The target is the IrrE N-terminal-like domain-containing protein from Paenibacillus.

Target sequence: MDDLIGKLTRRFKTNCPFRISEYLNIDVWFCDLGSNTRGLYYRKLRRRYIAIHEGLDEPWQRFVCAHELGHDRLHPGISRFFLDEHSFFTAGKLERQANKFALRLLTSGEYIQQGESVEEFLRRNNIPPELSEFYY

Starting nanobody, numbered sequentially along the chain: QVQLQESGGGLVQPGGSLRLSCAASGFTFRHFRMSWVRQAPGEGREWVSSIYAYNGKTYYADSVKGRFTIARDNVKNTLYLLMDSLKSDDTAVYYCARTGPGRPFYSWGQGTQVTVSS

Every structure and outcome here is a computer prediction, not a measurement.

## Variant 1

Would F32G/Y54R/P101L tighten or loosen the nanobody's grip on the target?

Prediction: Loosen it.

In the starting design, our baseline, binder Y54 in CDR2 lies against target helix residues F18, R19 and E22. Binder P101 in CDR3 rests on target strand residues D27, W29 and Y49, while binder F32 in CDR1 only grazes target F30. The variant has no reliable pose. An arginine beside target R19 could be repelled, but any of the three mutations may contribute.

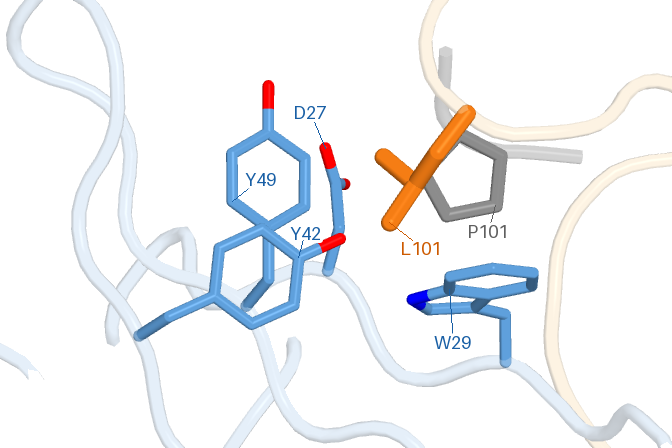
P101L laid onto the baseline pose near target D27, W29, Y42 and Y49, with the old side chain gray, the new one orange and target residues blue. Only one of the repeated predictions is pictured each time, with dashes for its possible hydrogen bonds; the text follows the consensus of the predictions, so the two can differ.

## Variant 2

Would Y54V strengthen the binder's hold on the target?

Prediction: No, it weakens the hold.

Besides its packing, binder Y54 makes backbone hydrogen bonds with target R19 and E22. With valine, the binder can no longer be placed with confidence. A short, branched side chain probably cannot cover the helix surface as an aromatic ring does. The baseline stays.

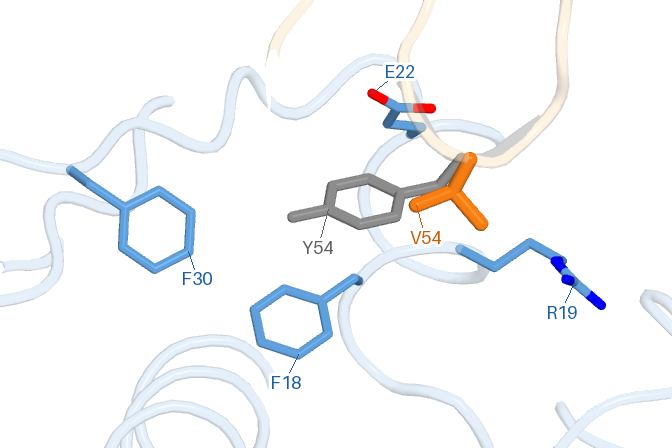
Y54V laid onto the baseline pose, with target F18, R19, E22 and F30.

## Variant 3

Up, down or flat: where does binding go after R33Y/N55Y/P101W?

Prediction: Down.

Binder R33 in CDR1 forms a salt bridge with target D27, and binder N55 in CDR2 sits against target E22 and Y23. The variant removes that positive charge and puts bulky rings at binder positions 55 and 101. No convincing complex emerges, possibly through lost charge pairing, crowding or both.

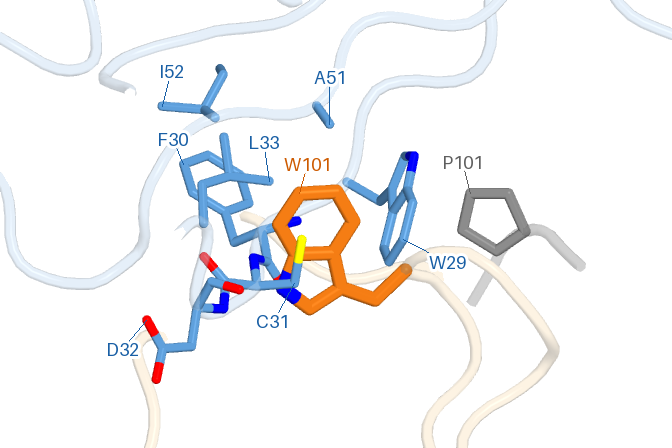
P101W overlaid on the baseline pose, with target residues including W29, F30, A51 and I52.

## Variant 4

Where does Y52T/N55E stand relative to the baseline in binding the target?

Prediction: Behind it.

Both CDR2 residues meet target E22: Y52 leans on it, and N55 adds a backbone hydrogen bond to its packing. The variant's pose is uncertain. Threonine offers less surface than tyrosine, and a new glutamate could repel E22, but these effects cannot be separated here.

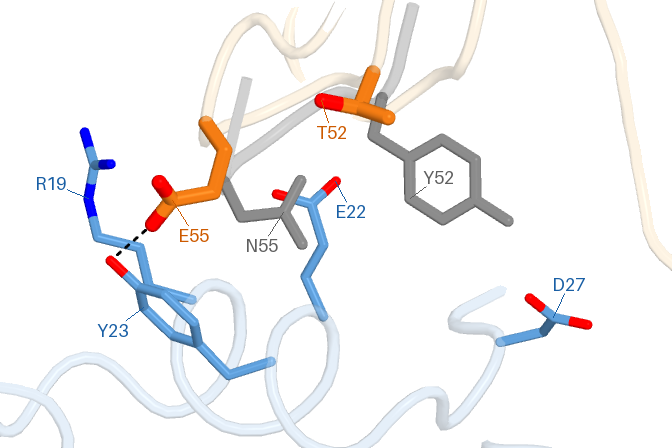
Y52T and N55E with target R19, E22, Y23 and D27.

## Variant 5

Does H31Y/Y54F retain, exceed or fall short of the baseline's binding?

Prediction: It falls short.

Binder H31 in CDR1 nestles against target F18 and F30, and binder Y54 shares the F18 contact. One mutation enlarges a ring and the other removes a hydroxyl. Together they leave no dependable pose, so there are no new contacts to show which matters. The starting design remains the baseline.

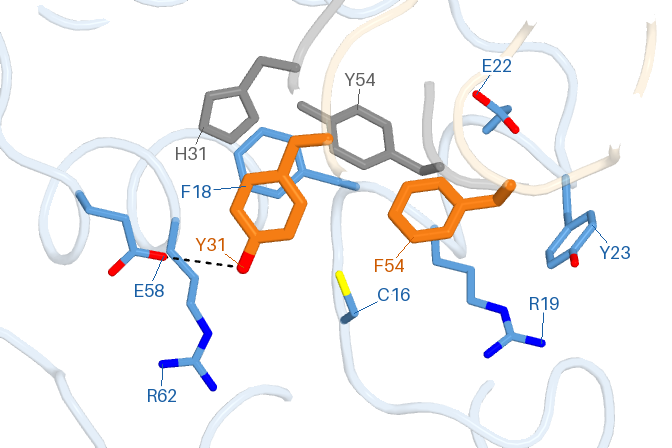
H31Y and Y54F with target residues including F18, R19, E22 and E58.

## Variant 6

What happens to binding when the nanobody carries Y106W?

Prediction: It probably improves.

Neither tyrosine nor tryptophan at this CDR3 position touches the target consistently in this comparison. The changes appear nearby: binder F105 gains contact with target W29, while binder P101 loses contact with target D27. The larger ring may shift how the loop sits, though the contacts give no direct explanation. Y106W joins the baseline.

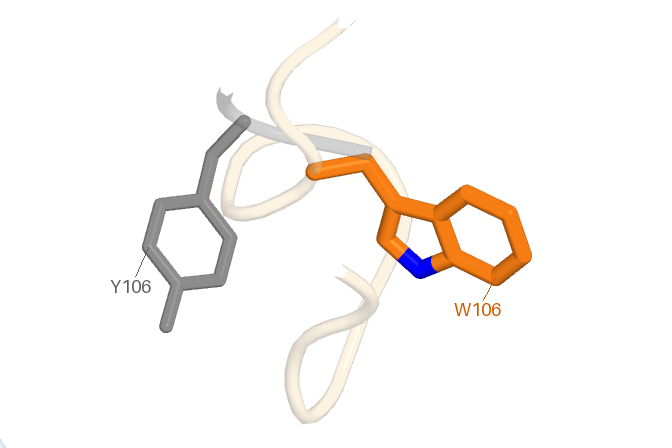
Y106W, with no target residue close enough to draw.

## Variant 7

Would Y52H tighten or loosen the grip on the target?

Prediction: Loosen it considerably.

Binder Y52 rests against target E22, and with histidine the complex has no trustworthy arrangement. Histidine keeps a flat ring, but it is smaller and places its polar atoms differently. This single mutation suggests that tyrosine's reach or chemistry matters beside the glutamate.

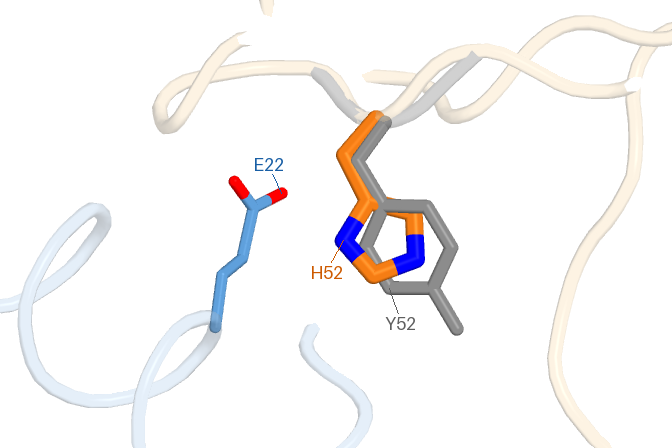
Y52H beside target E22.

## Variant 8

Would T28N/H31Y/N55T strengthen the binder's hold?

Prediction: No, it weakens the hold sharply.

Binder T28 in CDR1 has no lasting target contact, whereas H31 touches target F30 and binder N55 engages target E22 and Y23. The variant cannot be reliably positioned. H31Y has now appeared in two losing combinations, which makes it a suspect, but neither isolates it.

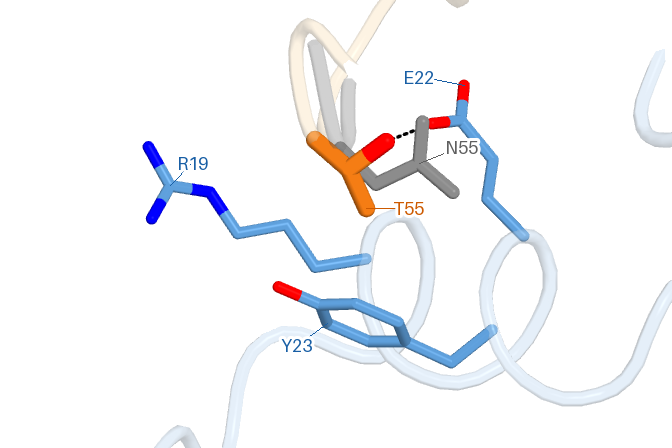
N55T with target R19, E22 and Y23.

## Variant 9

Is binding up, down or flat after Y52F?

Prediction: Down, by a lot.

Phenylalanine keeps the ring that lies against target E22 and removes only the hydroxyl, yet confidence in the pose disappears. Together with Y52H, this points to a need for the whole tyrosine. Its hydroxyl may suit the polar surroundings, although the packing contact alone does not explain so large a loss.

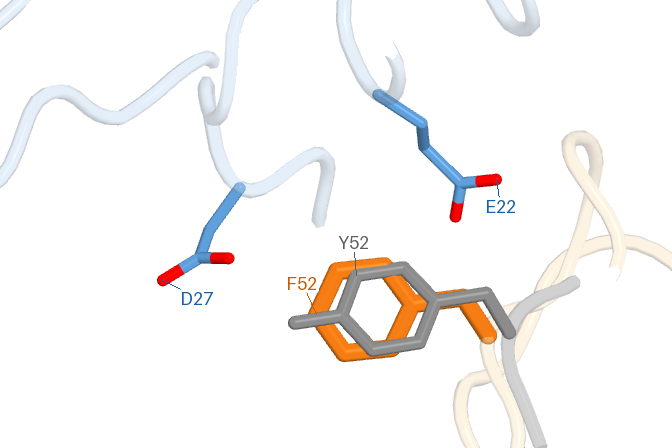
Y52F with target E22 and D27.

## Variant 10

Where does Y54F/N55S stand against the baseline in binding?

Prediction: Far ahead.

Binder F54 keeps the packing against target F18, R19 and E22 and also reaches target F30. Binder S55 preserves asparagine's contacts and adds a hydrogen bond to target E22. Plausibly, the more hydrophobic ring suits the target's phenylalanines, while the small hydroxyl side chain suits its glutamate.

Some contacts go: the backbone hydrogen bonds from binder positions 53 and 54 to target E22 and R19, respectively, and the packing of binder K57 and P101 against target Y23 and Y49. Both mutations enter the baseline and share the credit. Y54F was also in variant 5, a reminder that a losing combination does not condemn each member.

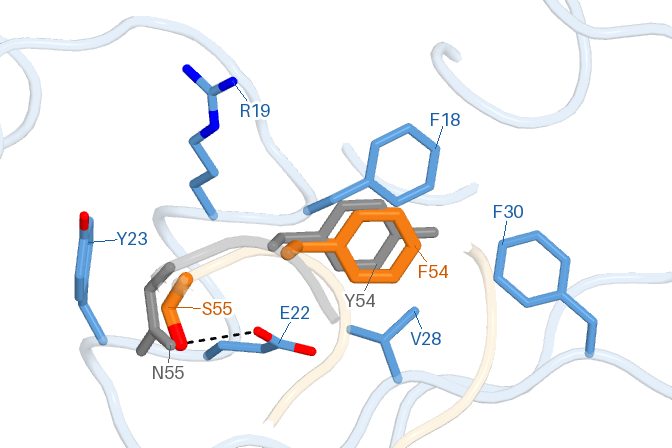
Y54F and N55S with target F18, R19, E22, Y23, V28 and F30.

## Variant 11

Does H31E retain, exceed or fall short of the baseline's binding?

Prediction: It falls far short.

Binder H31 lies against target F30, and glutamate leaves no credible pose. Trading a ring for a negative charge probably spoils that packing, and repulsion from nearby target E58 could add to the cost. Histidine stays.

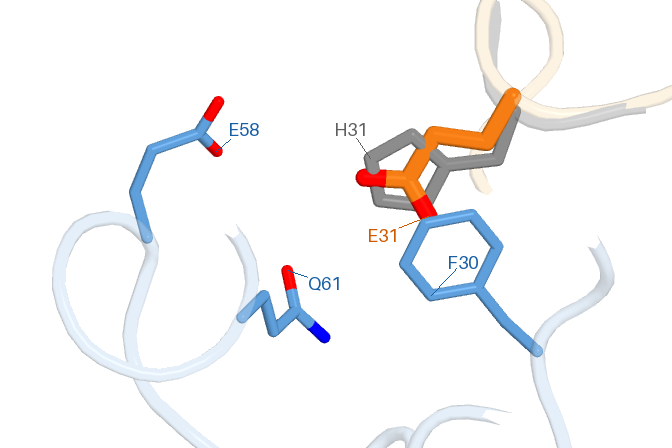
H31E laid onto the baseline pose, with target F30, E58 and Q61.

## Variant 12

What happens to binding with S55T/K57R/P104E?

Prediction: It probably improves.

Binder T55 keeps serine's hydrogen bonds to target E22 and, with an extra methyl group, also touches target R19. Further along CDR2, K57 only brushed the target, while R57 settles against target Y23, as arginine's flat end often does with aromatic rings. Binder position 104 in CDR3 makes no consistent contact before or after.

The backbone hydrogen bonds from binder A53 to target E22 and binder F54 to target R19 return, as does binder P101's contact with target Y49. A snugger CDR2 may explain the gain, but no mutation is isolated. All three are carried forward.

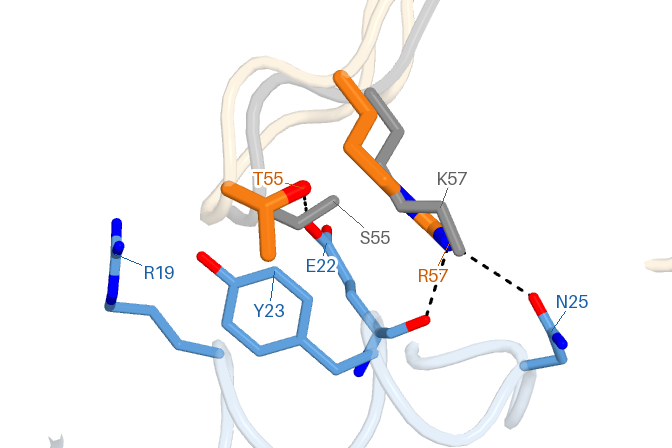
S55T and K57R with target R19, E22, Y23 and N25.

## Variant 13

Would R30Y/F54L/G102I tighten or loosen the grip?

Prediction: Loosen it greatly.

Binder R30 in CDR1, originally salt-bridged to target E58, only skims it in this baseline. Binder F54 covers the target helix and F30, and binder G102 in CDR3 makes a backbone hydrogen bond with target D27. The variant has no clear pose. Losing the ring at 54 would fit the Y54V result, and isoleucine could strain a loop shaped around glycine.

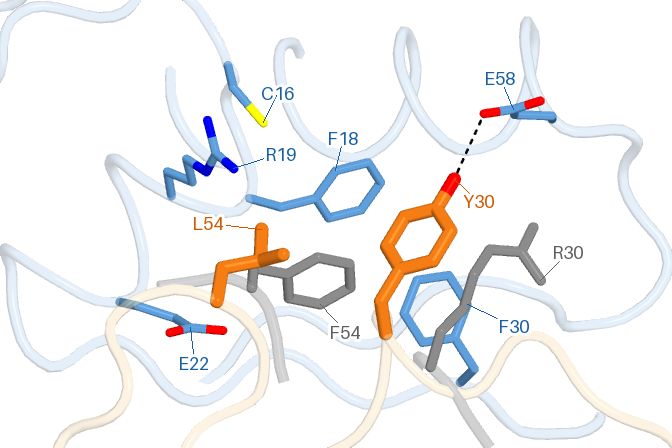
R30Y and F54L with target residues including F18, R19, E22, F30 and E58.

## Variant 14

Would W106L strengthen the binder's hold?

Prediction: No, binding stays roughly where it was.

In the current baseline, binder W106 does touch target W29. Leucine gives up that contact at no evident cost, suggesting that it is dispensable in this design. With no gain from the swap, the baseline keeps tryptophan.

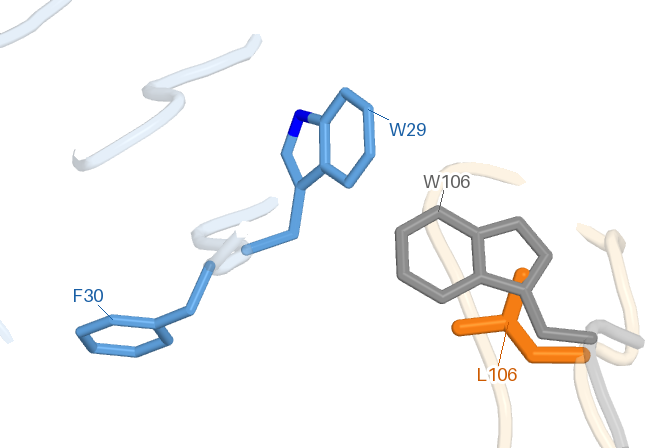
W106L with target W29 and F30.

## Variant 15

Up, down or flat: what does F54A/R57I/P101W do to binding?

Prediction: Steeply down.

The variant strips the ring from binder position 54, replaces the arginine resting on target Y23, and puts a large side chain where proline meets target W29 and Y49. No reliable pose remains. Lost packing and crowding are both plausible, and none of these mutations is kept.

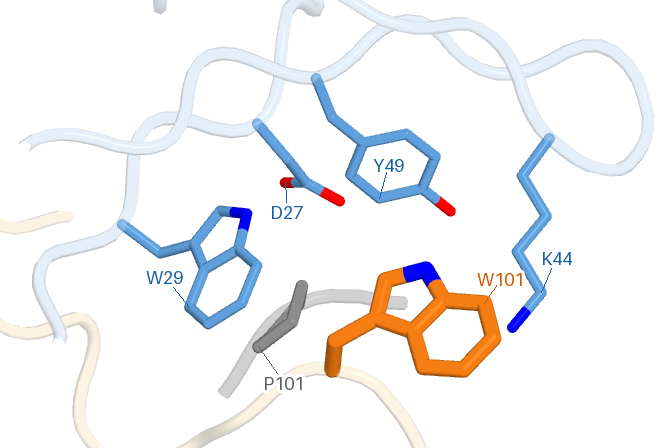
P101W overlaid on the baseline pose, with target D27, W29, K44 and Y49.

## The best design

Variant 12 is the overall best. It carries Y54F/N55T/K57R/P104E/Y106W, has a confidently modelled interface, and is predicted to bind far better than the start.

Final sequence: QVQLQESGGGLVQPGGSLRLSCAASGFTFRHFRMSWVRQAPGEGREWVSSIYAFTGRTYYADSVKGRFTIARDNVKNTLYLLMDSLKSDDTAVYYCARTGPGREFWSWGQGTQVTVSS

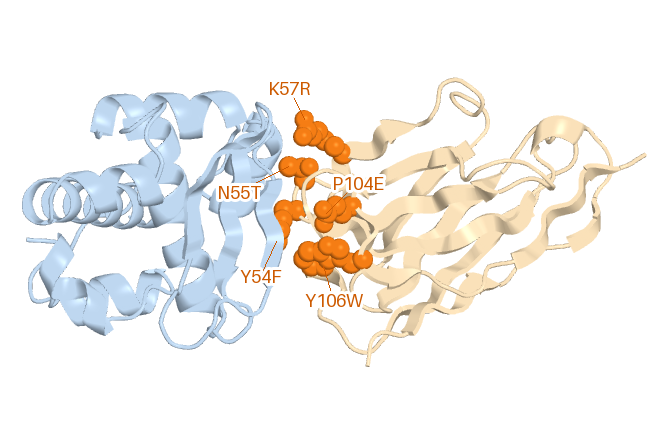
The final complex, with the target pale blue, the binder pale orange and side chains that differ from the start as orange spheres.

## What this target wants

The predictions favor a CDR2 fitted closely to the target helix around E22. That means tyrosine at binder position 52, an aromatic ring at 54 and a small hydroxyl-bearing residue at 55. The best combination has F54 reaching target F18 and F30, T55 hydrogen bonding to target E22, and R57 lying against target Y23.

Along the target strands, the favored binder keeps H31 against target F30, R33 paired with target D27, P101 on target W29 and Y49, and G102 bonded through the backbone to target D27. Of these, only H31 is tested alone. Binder position 106 accepts tryptophan or leucine in the final design.

The predictions argue most directly against histidine or phenylalanine at binder position 52, valine at 54 and glutamate at 31. With less certainty, since the mutations come in groups, they also discourage other nonaromatic residues at 54, tyrosine at 31 or 33, an acidic or large residue at 55, and added bulk at 101 or 102.